# Editing a nanobody against a Flavobacterium GOLD domain-containing protein

The target is a GOLD domain-containing protein from Flavobacterium, possibly one domain of a longer chain. The binder is a nanobody.

Target sequence: MKKIFLVLISFALLTSCANDDNASESCLSYSEAYVDTVEAIETADAIGFPFKVSFTVLNGCGDFGSFEETVAGNVVTVNVIAKYEGCICTEALEIKEAVYSFKPTTPGTYTLRFRTSEDTFITETVTAE

Starting nanobody: EVQLVESGGGLVQAGGSLRLSCAASGFTVSSDLMTWYRQAPGKEREWVAAIKPGGGRIYADSVKGRFTISRDNSKNTVYLQMNSLKPEDTAVYYCNVIILTGTGGNEDYWGQGTQVTVSS

Backbone model:
Amino acid sequence: MKKIFLVLISFALLTSCANDDNASESCLSYSEAYVDTVEAIETADAIGFPFKVSFTVLNGCGDFGSFEETVAGNVVTVNVIAKYEGCICTEALEIKEAVYSFKPTTPGTYTLRFRTSEDTFITETVTAE
Amino acid sequence: EVQLVESGGGLVQAGGSLRLSCAASGFTVSSDLMTWYRQAPGKEREWVAAIKPGGGRIYADSVKGRFTISRDNSKNTVYLQMNSLKPEDTAVYYCNVIILTGTGGNEDYWGQGTQVTVSS
């Protein structure tokens, strides 16, 4: 049992966005964005299982950053990471969309969970052959 | 036709409470992102609270712990309960909905606003 713990965390946060003298270049941050809707995309020639995912960003500088997956057996939890670029941002909520393509490496029935709050999810079931 | 009508604003002393209502028509409030914004004189409009279709709620840091957004689907109405009001909360409060159109379009709709004035 190895817990690496390390506090990787504490190191990365100290250098972002805090009173930085390169303010015109360096207003960049990332945070989890909760999912609003998930819609399976049906195409005849899709590789994998694509889903259109909508999510809310907290100001006008926000946009899609990445998807993060956490896998436990056949349950895959998918989180959206929003990317915020800019030092002057409107205080408006915006809805953004991104495509998540689930590409399982083995056959089976999978449960995809898209996080909609700290402890709630939208689930989709995928059967890969 | 989408319409949003706010009510419940008024004059209140600091530390007091008000409850705002946003009556919606032309869409179902549980289907789309509903947001309260506010705009103080001379400042840009800013969001303060939102409720998502799935029921998740988001609050701006300046109002966390003091404001609560909720909805009543049977009345197609969204509420903002504002407690522990401060003079800095003085603003016109607007109800907003973002409706996702078919494949990728967004449409914003706004009410006409209700004035909240917090005296010291």
């Amino acid at each position: 049992m190895k817990k690496i713990f390390l506090v990787l965390i504490s190191f990365a946060l100290l250098t972002s966005c805090a009173n930085d003298d390169n303010a015109s270049e360096s207003c960049l941050s990332y945070s989890e964005a909760y999912v609003d809707t998930v819609e399976a995309i049906e195409t005849a020639d899709a590789i994998g299982f694509p889903f259109k995912v909508s999510f809310t960003v907290l100001n006008g500088c926000g946009d899609f950053g990445s998807f993060e997956e956490t896998v436990a057996g056949n349950v895959v939890t998918v989180n959206v990471i929003a990317k915020y670029e800019g030092c002057i941002c409107t205080e408006a909520l915006e809805i953004k969309e991104a495509v998540y393509s689930f590409k399982p490496t083995t056959p089976g029935t999978y449960t995809l969970r898209f996080r909609t709050s700290e402890d709630t999810f939208i689930t989709e079931t995928v059967t890969a052959e | 036709e989408v319409q949003l009508v706010e009510s419940g604003g008024g004059l209140v002393q600091a530390g007091g409470s008000l409850r705002l209502s946003c009556a919606a028509s032309g869409f179902t409030v549980s289907s789309d992102l509903m947001t309260w914004y506010r705009q103080a004189p001379g400042k840009e409009r800013e969001w303060v609270a939102a409720i998502k279709p799935g029921g998740g709620r988001i609050y701006a840091d300046s109002v966390k712990g003091r404001f609560t957004i909720s909805r009543d689907n049977s009345k197609n109405t969204v509420y903002l309960q504002m407690n522990s009001l401060k003079p800095e909360d003085t603003a016109v409060y607007y109800c907003n909905v973002i409706i996702l159109t078919g494949t990728g379009g967004n449409e914003d709709y706004w009410g006409q606003g209700t004035q909240v004035t917090v005296s010291s």

Structures and binding outcomes here all come from a structure prediction model; nothing was measured.

The site on the target combines strand residues D36, T37, S54, T56 and I95 with loop residues Y34, L58, E91, A92, L93, T116, S117 and T120. In the starting design, binder L33 (CDR1) and I98 and L100 (CDR3) rest against target I95, while T35 (CDR1) sits on L93. Framework W47 covers L58, E91, A92 and L93, with backbone pairing to E91. Nearby, Y37 contacts A92 and hydrogen-bonds to the backbone of L93, and E46 lies against E91. K52 (CDR2) forms a salt bridge with D36.

Each mutant below is built on the current lead, which at first is the starting design.

## L33->I and I58->D

L33 in CDR1 sits on the target's I95. I58, at the end of CDR2, lightly meets the target's T56 and L58.

Predicted affinity falls sharply, so the starting design remains the current lead. The model finds no placement it trusts, so no new contacts can be read. L33->I is a mild swap between greasy side chains; the likelier problem is a negative charge at 58, close to a leucine, though the pair doesn't separate the two.

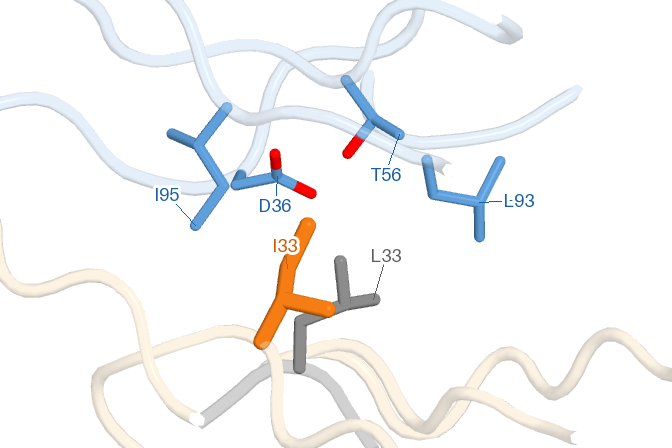
L33->I in close-up, old side chain gray and new one orange, with target residues D36, T56, L93 and I95 in blue. Each close-up shows one of several predicted models, with close polar atoms joined by dashes; the text follows the consensus of the predictions, so the two can differ.

## K52->I and I58->S

K52 in CDR2 hydrogen-bonds to the backbone of target Y34 and pairs its charge with D36. I58 is the same light contact with T56 and L58.

This mutant comes out far behind in the prediction and isn't carried forward. Again the binding pose is unreliable. Isoleucine can't replace lysine's charge pairing, and serine gives up greasy surface near the target's L58. Either could contribute; this mutant can't say which matters.

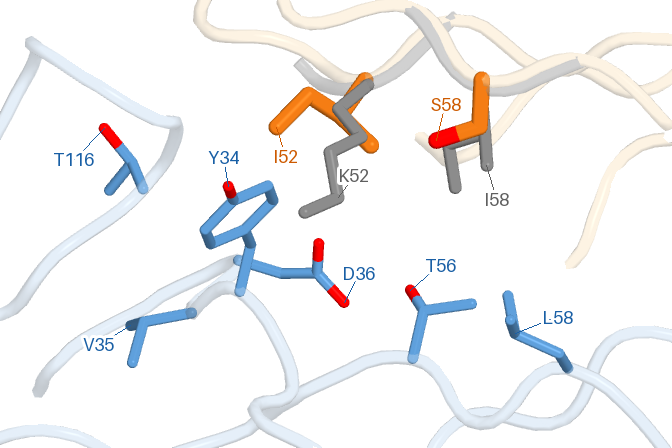
K52->I and I58->S, laid onto the earlier design's pose, near target residues Y34, D36, T56 and L58.

## K52->T, G102->K and G104->T

K52 still holds its hydrogen bond and salt bridge. In CDR3, G102 grazes the target's K52 and G104 grazes its E97.

The predicted effect is positive, and this mutant becomes the current lead. T52 makes only light contact with D36, T56 and T116, while K102 and T104 have no steady partner on the target. The contacts don't explain the gain, and the three edits can't be credited separately. What the result does show is that the K52 salt bridge isn't essential in the prediction.

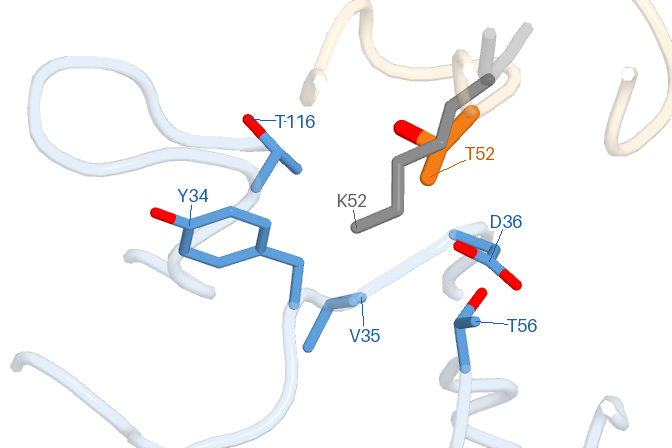
K52->T in close-up, with target residues Y34, D36, T56 and T116.

## T35->Y and I98->Y

T35 in CDR1 rests on the target's L93, and I98 in CDR3 on its I95.

The pair is expected to reduce affinity by a large margin, and the lead is unchanged. No dependable pose emerges. Tyrosine is much bulkier than threonine and more polar than isoleucine, so both contacts may be disturbed.

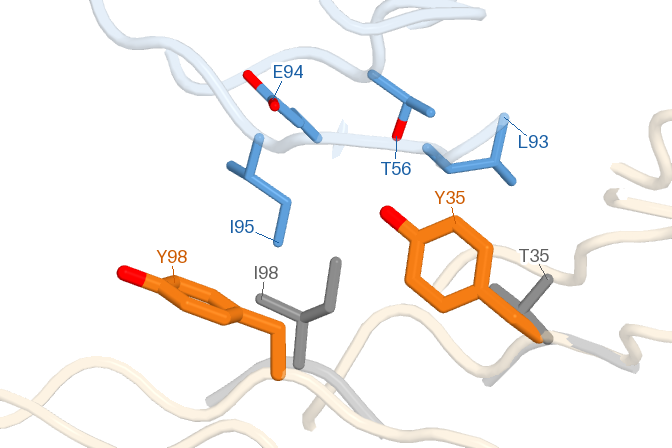
T35->Y and I98->Y, laid onto the earlier design's pose, with target residues T56, L93, E94 and I95.

## T35->E and G56->L

T35 is again the contact to L93. G56 in CDR2 passes close to target Y34, T116 and S117 without much contact.

Predicted affinity is much lower, and the edits are dropped. The model can't place the binder with confidence. A negative charge facing L93 is a plausible cause, but the leucine at 56 also adds bulk where there was none.

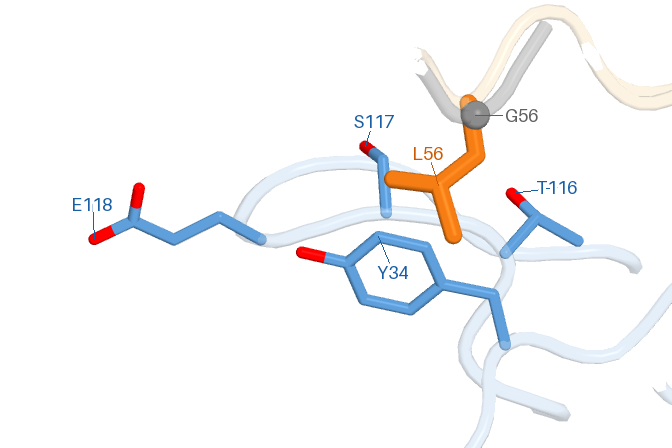
G56->L, laid onto the earlier design's pose, with target residues Y34, T116, S117 and E118.

## R57->L and N106->T

R57 in CDR2 brushes target Y34. N106 in CDR3 hydrogen-bonds to the backbone of I95.

Predicted affinity rises, and both edits join the current lead. L57 still only brushes Y34, and T106 has no steady contact, so a hydrogen bond has disappeared without a predicted penalty overall. Nothing in the contacts accounts for the improvement.

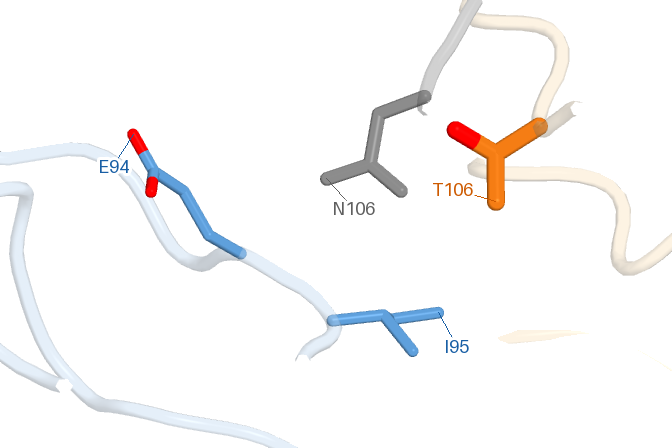
N106->T in close-up, with target residues E94 and I95.

## G54->K and L57->F

G54 in CDR2 makes a hydrogen bond from its own backbone to target T120. L57 brushes Y34.

This one comes out far behind in the prediction, leaving the lead in place. K54 now lies against T116 and I122, F57 stays at the edge of Y34, and the binder's I58 loses its contact with T56. A long charged side chain beside I122 is a poor match for a greasy neighbor, which may be part of the cost.

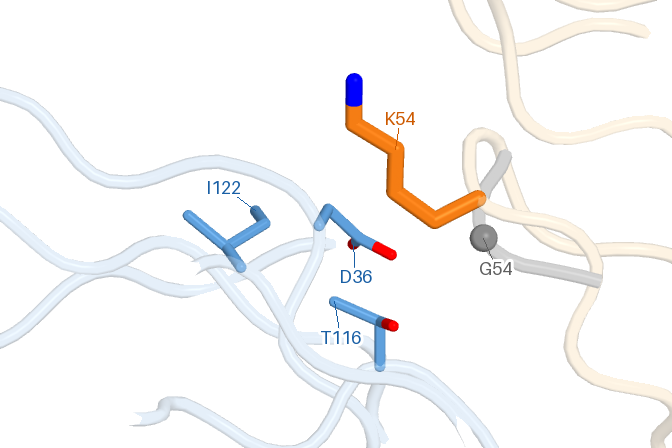
G54->K in close-up, with target residues D36, T116 and I122.

## P53->N, L57->Y and L100->R

P53 in CDR2 skims D36, L57 skims Y34, and L100 in CDR3 sits firmly on I95.

The predicted effect is strongly negative, and none of the three is kept. N53 gains a closer contact with D36 and Y57 changes little, but R100 has only loose contact with T37, S54 and I95. Trading a greasy side chain for a charged one against I95 is the likeliest reason, though the edits came together.

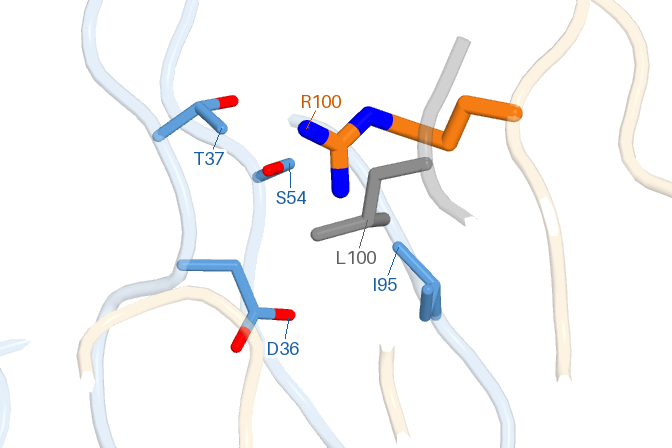
L100->R in close-up, with target residues D36, T37, S54 and I95.

## T35->D and L100->V

T35 contacts L93; L100 contacts I95.

Predicted affinity drops a long way, and the current lead stands. The pose is too uncertain to read contacts from. Aspartate brings a charge to L93, and valine, though still greasy, is smaller than leucine and may cover I95 less well.

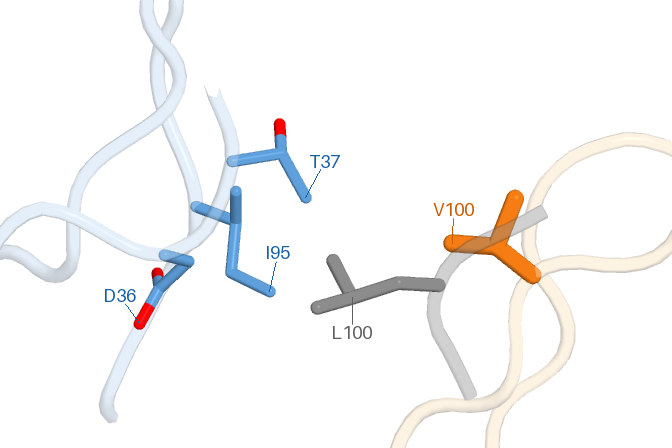
L100->V, laid onto the earlier design's pose, with target residues D36, T37 and I95.

## T35->M and L57->K

T35 is the L93 contact once more, and L57 the light touch on Y34.

The mutant is expected to reduce affinity severely, so it goes no further. No trustworthy pose results. Position 57 carried a positive charge in the starting design, which shifts suspicion toward T35->M: methionine is greasy, but longer than threonine.

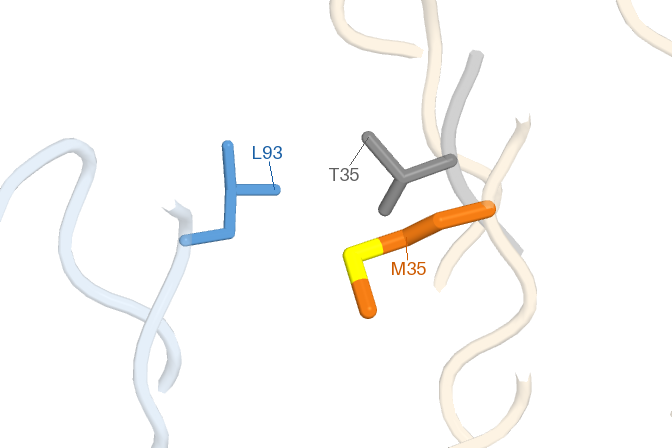
T35->M in close-up, with target residue L93.

## G55->Y and I58->F

G55 in CDR2 grazes S117. I58, in the current lead, makes fuller contact with Y34, T56 and L58 of the target.

Predicted affinity is far lower, and neither edit is adopted. Yet Y55 still grazes S117, and F58 reaches the same three residues as before. The contact pattern doesn't explain the fall; the added bulk of two aromatic rings is only a possibility.

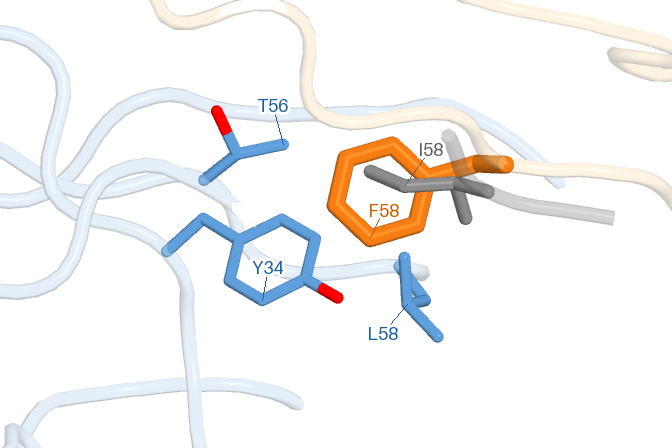
I58->F in close-up, with target residues Y34, T56 and L58.

## P53->L and L57->F

P53 skims D36 and L57 skims Y34.

Predicted affinity is essentially unchanged, so the lead is kept as it was. L53 makes closer contact with D36, F57 behaves like L57, and binder I58 loses its contact with T56. The gain and the loss may offset each other. F57 also appeared beside G54->K, with the same loss at T56, so that loss alone is a weak explanation for the earlier drop.

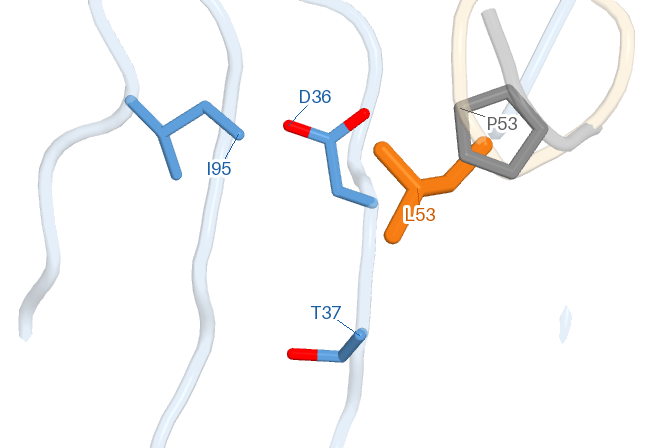
P53->L in close-up, with target residues D36, T37 and I95.

## I58->L and D108->E

I58 touches target Y34, T56 and L58. D108 in CDR3 has no steady contact with the target.

This mutant comes out ahead in the prediction and becomes the current lead. L58 keeps Y34 and the target's L58 but gives up T56, while the binder's L33 gains contact with L93. E108 still touches nothing steadily and keeps the same charge. A greasy side chain of similar size evidently suits position 58, though the two edits weren't separated.

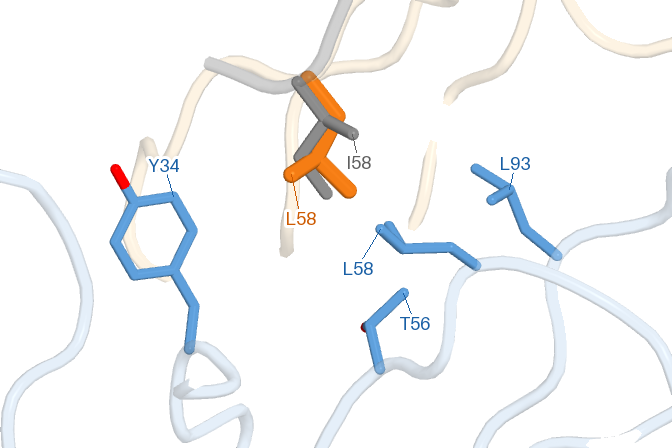
I58->L in close-up, with target residues Y34, T56, L58 and L93.

## A50->Y and L58->V

A50 in CDR2 lightly meets L93. The binder's L58 contacts target Y34 and L58.

Predicted affinity falls heavily, and the lead holds. The whole pose shifts. Y50 gains T56 and L93, but V58 keeps only Y34, L33 loses T56 and L93, and W47 loses E91. The binder's E46 also ends up near E91, two negative charges close together. The bulk of tyrosine in place of alanine may drive the shift.

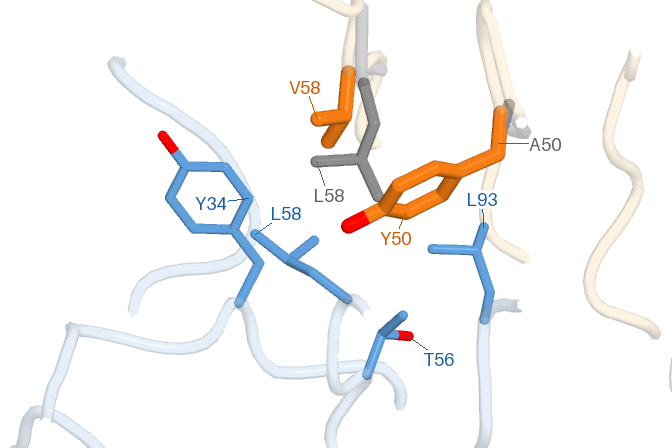
A50->Y and L58->V, with the old binder laid onto the new pose, near target residues Y34, T56, L58 and L93.

## S30->N, T52->Q and G54->Q

S30 in CDR1 has no steady contact. T52 is loosely near Y34, D36, T56 and T116, and G54 near T116 and T120.

The predicted effect is negative, clearly but less drastically than for many mutants above, and the edits are left out. Q52 hydrogen-bonds to D36 and to the backbone of Y34, and Q54 reaches T116 and I122. Meanwhile L33 loses T56 and the binder's L58 loses Y34. New polar contacts may not repay lost greasy ones.

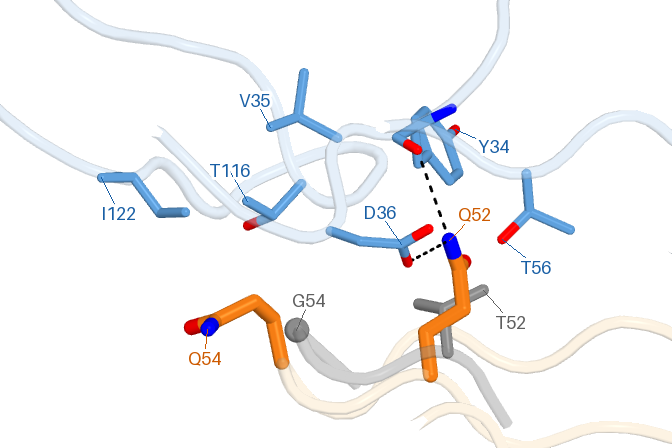
T52->Q and G54->Q in close-up, with target residues Y34, D36, T116 and I122.

## G56->T and L100->P

G56 runs close to Y34, T116 and S117, and L100 sits on I95.

The pair lands far behind in the prediction, and the lead is retained. The pose can't be relied on. Proline restricts the backbone and offers less greasy surface than leucine, a plausible problem at 100, but G56->T isn't cleared.

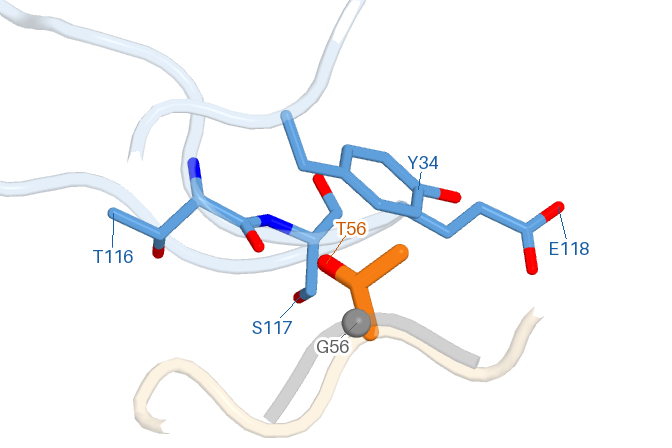
G56->T, laid onto the earlier design's pose, with target residues Y34, T116, S117 and E118.

## G56->L and L58->I

G56 is again the close pass by Y34, T116 and S117. The binder's L58 contacts target Y34 and L58.

Predicted affinity is lower, a plain drop, and the lead doesn't change. L56 now contacts Y34, while I58 moves to L93 and loses both former partners. That exchange may explain the drop, but the edits aren't isolated.

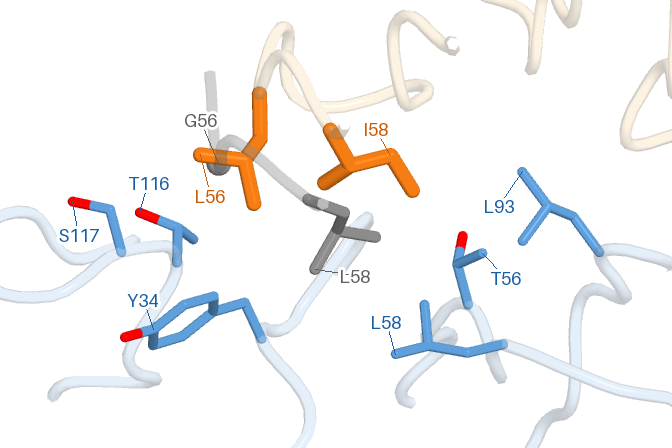
G56->L and L58->I in close-up, with target residues Y34, L58, L93 and T116.

## The best design

The best design is the I58->L, D108->E mutant, which also carries K52->T, G102->K, G104->T, R57->L and N106->T. Its predicted affinity is far higher than the starting design's, and its modelled interface is confident.

Best design sequence: EVQLVESGGGLVQAGGSLRLSCAASGFTVSSDLMTWYRQAPGKEREWVAAITPGGGLLYADSVKGRFTISRDNSKNTVYLQMNSLKPEDTAVYYCNVIILTKTTGTEEYWGQGTQVTVSS

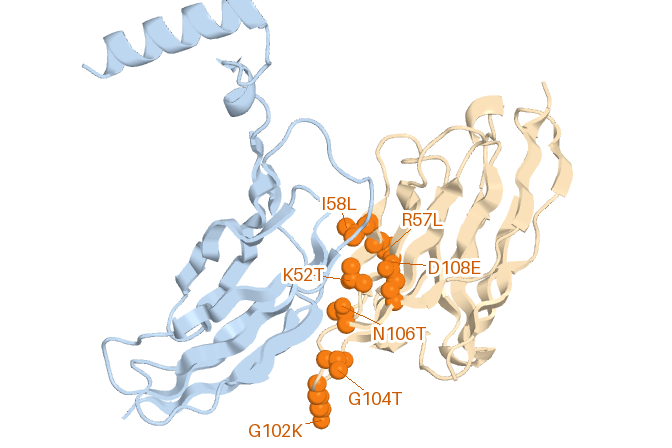
The whole final complex, target pale blue and binder pale orange, with side chains that differ from the start as orange spheres.

## What this target wants from a binder

The predictions favor a greasy core around target L93 and I95. L33, I98 and L100 supply it, with W47 and Y37 extending it over L58, A92 and L93. Keep leucine at 100: arginine, valine and proline all coincide with large falls, though never alone.

At 35, keep threonine, small and uncharged. Tyrosine, methionine, glutamate and aspartate all accompany large falls, always with a second edit.

At 58, leucine looks best, with isoleucine workable. Aspartate, serine, phenylalanine and valine all sit in mutants that fall far behind.

At 52, threonine serves without a salt bridge, and restoring hydrogen bonds with glutamine doesn't bring a gain in its mutant. Leave glycines 54, 55 and 56 alone: every side chain tried there comes with a drop, though its own share is unknown. Position 57 is more forgiving, since leucine joins a gain and phenylalanine a neutral result.

The CDR3 edits at 102, 104, 106 and 108 belong to the best design but make no steady target contact, so their individual value remains open.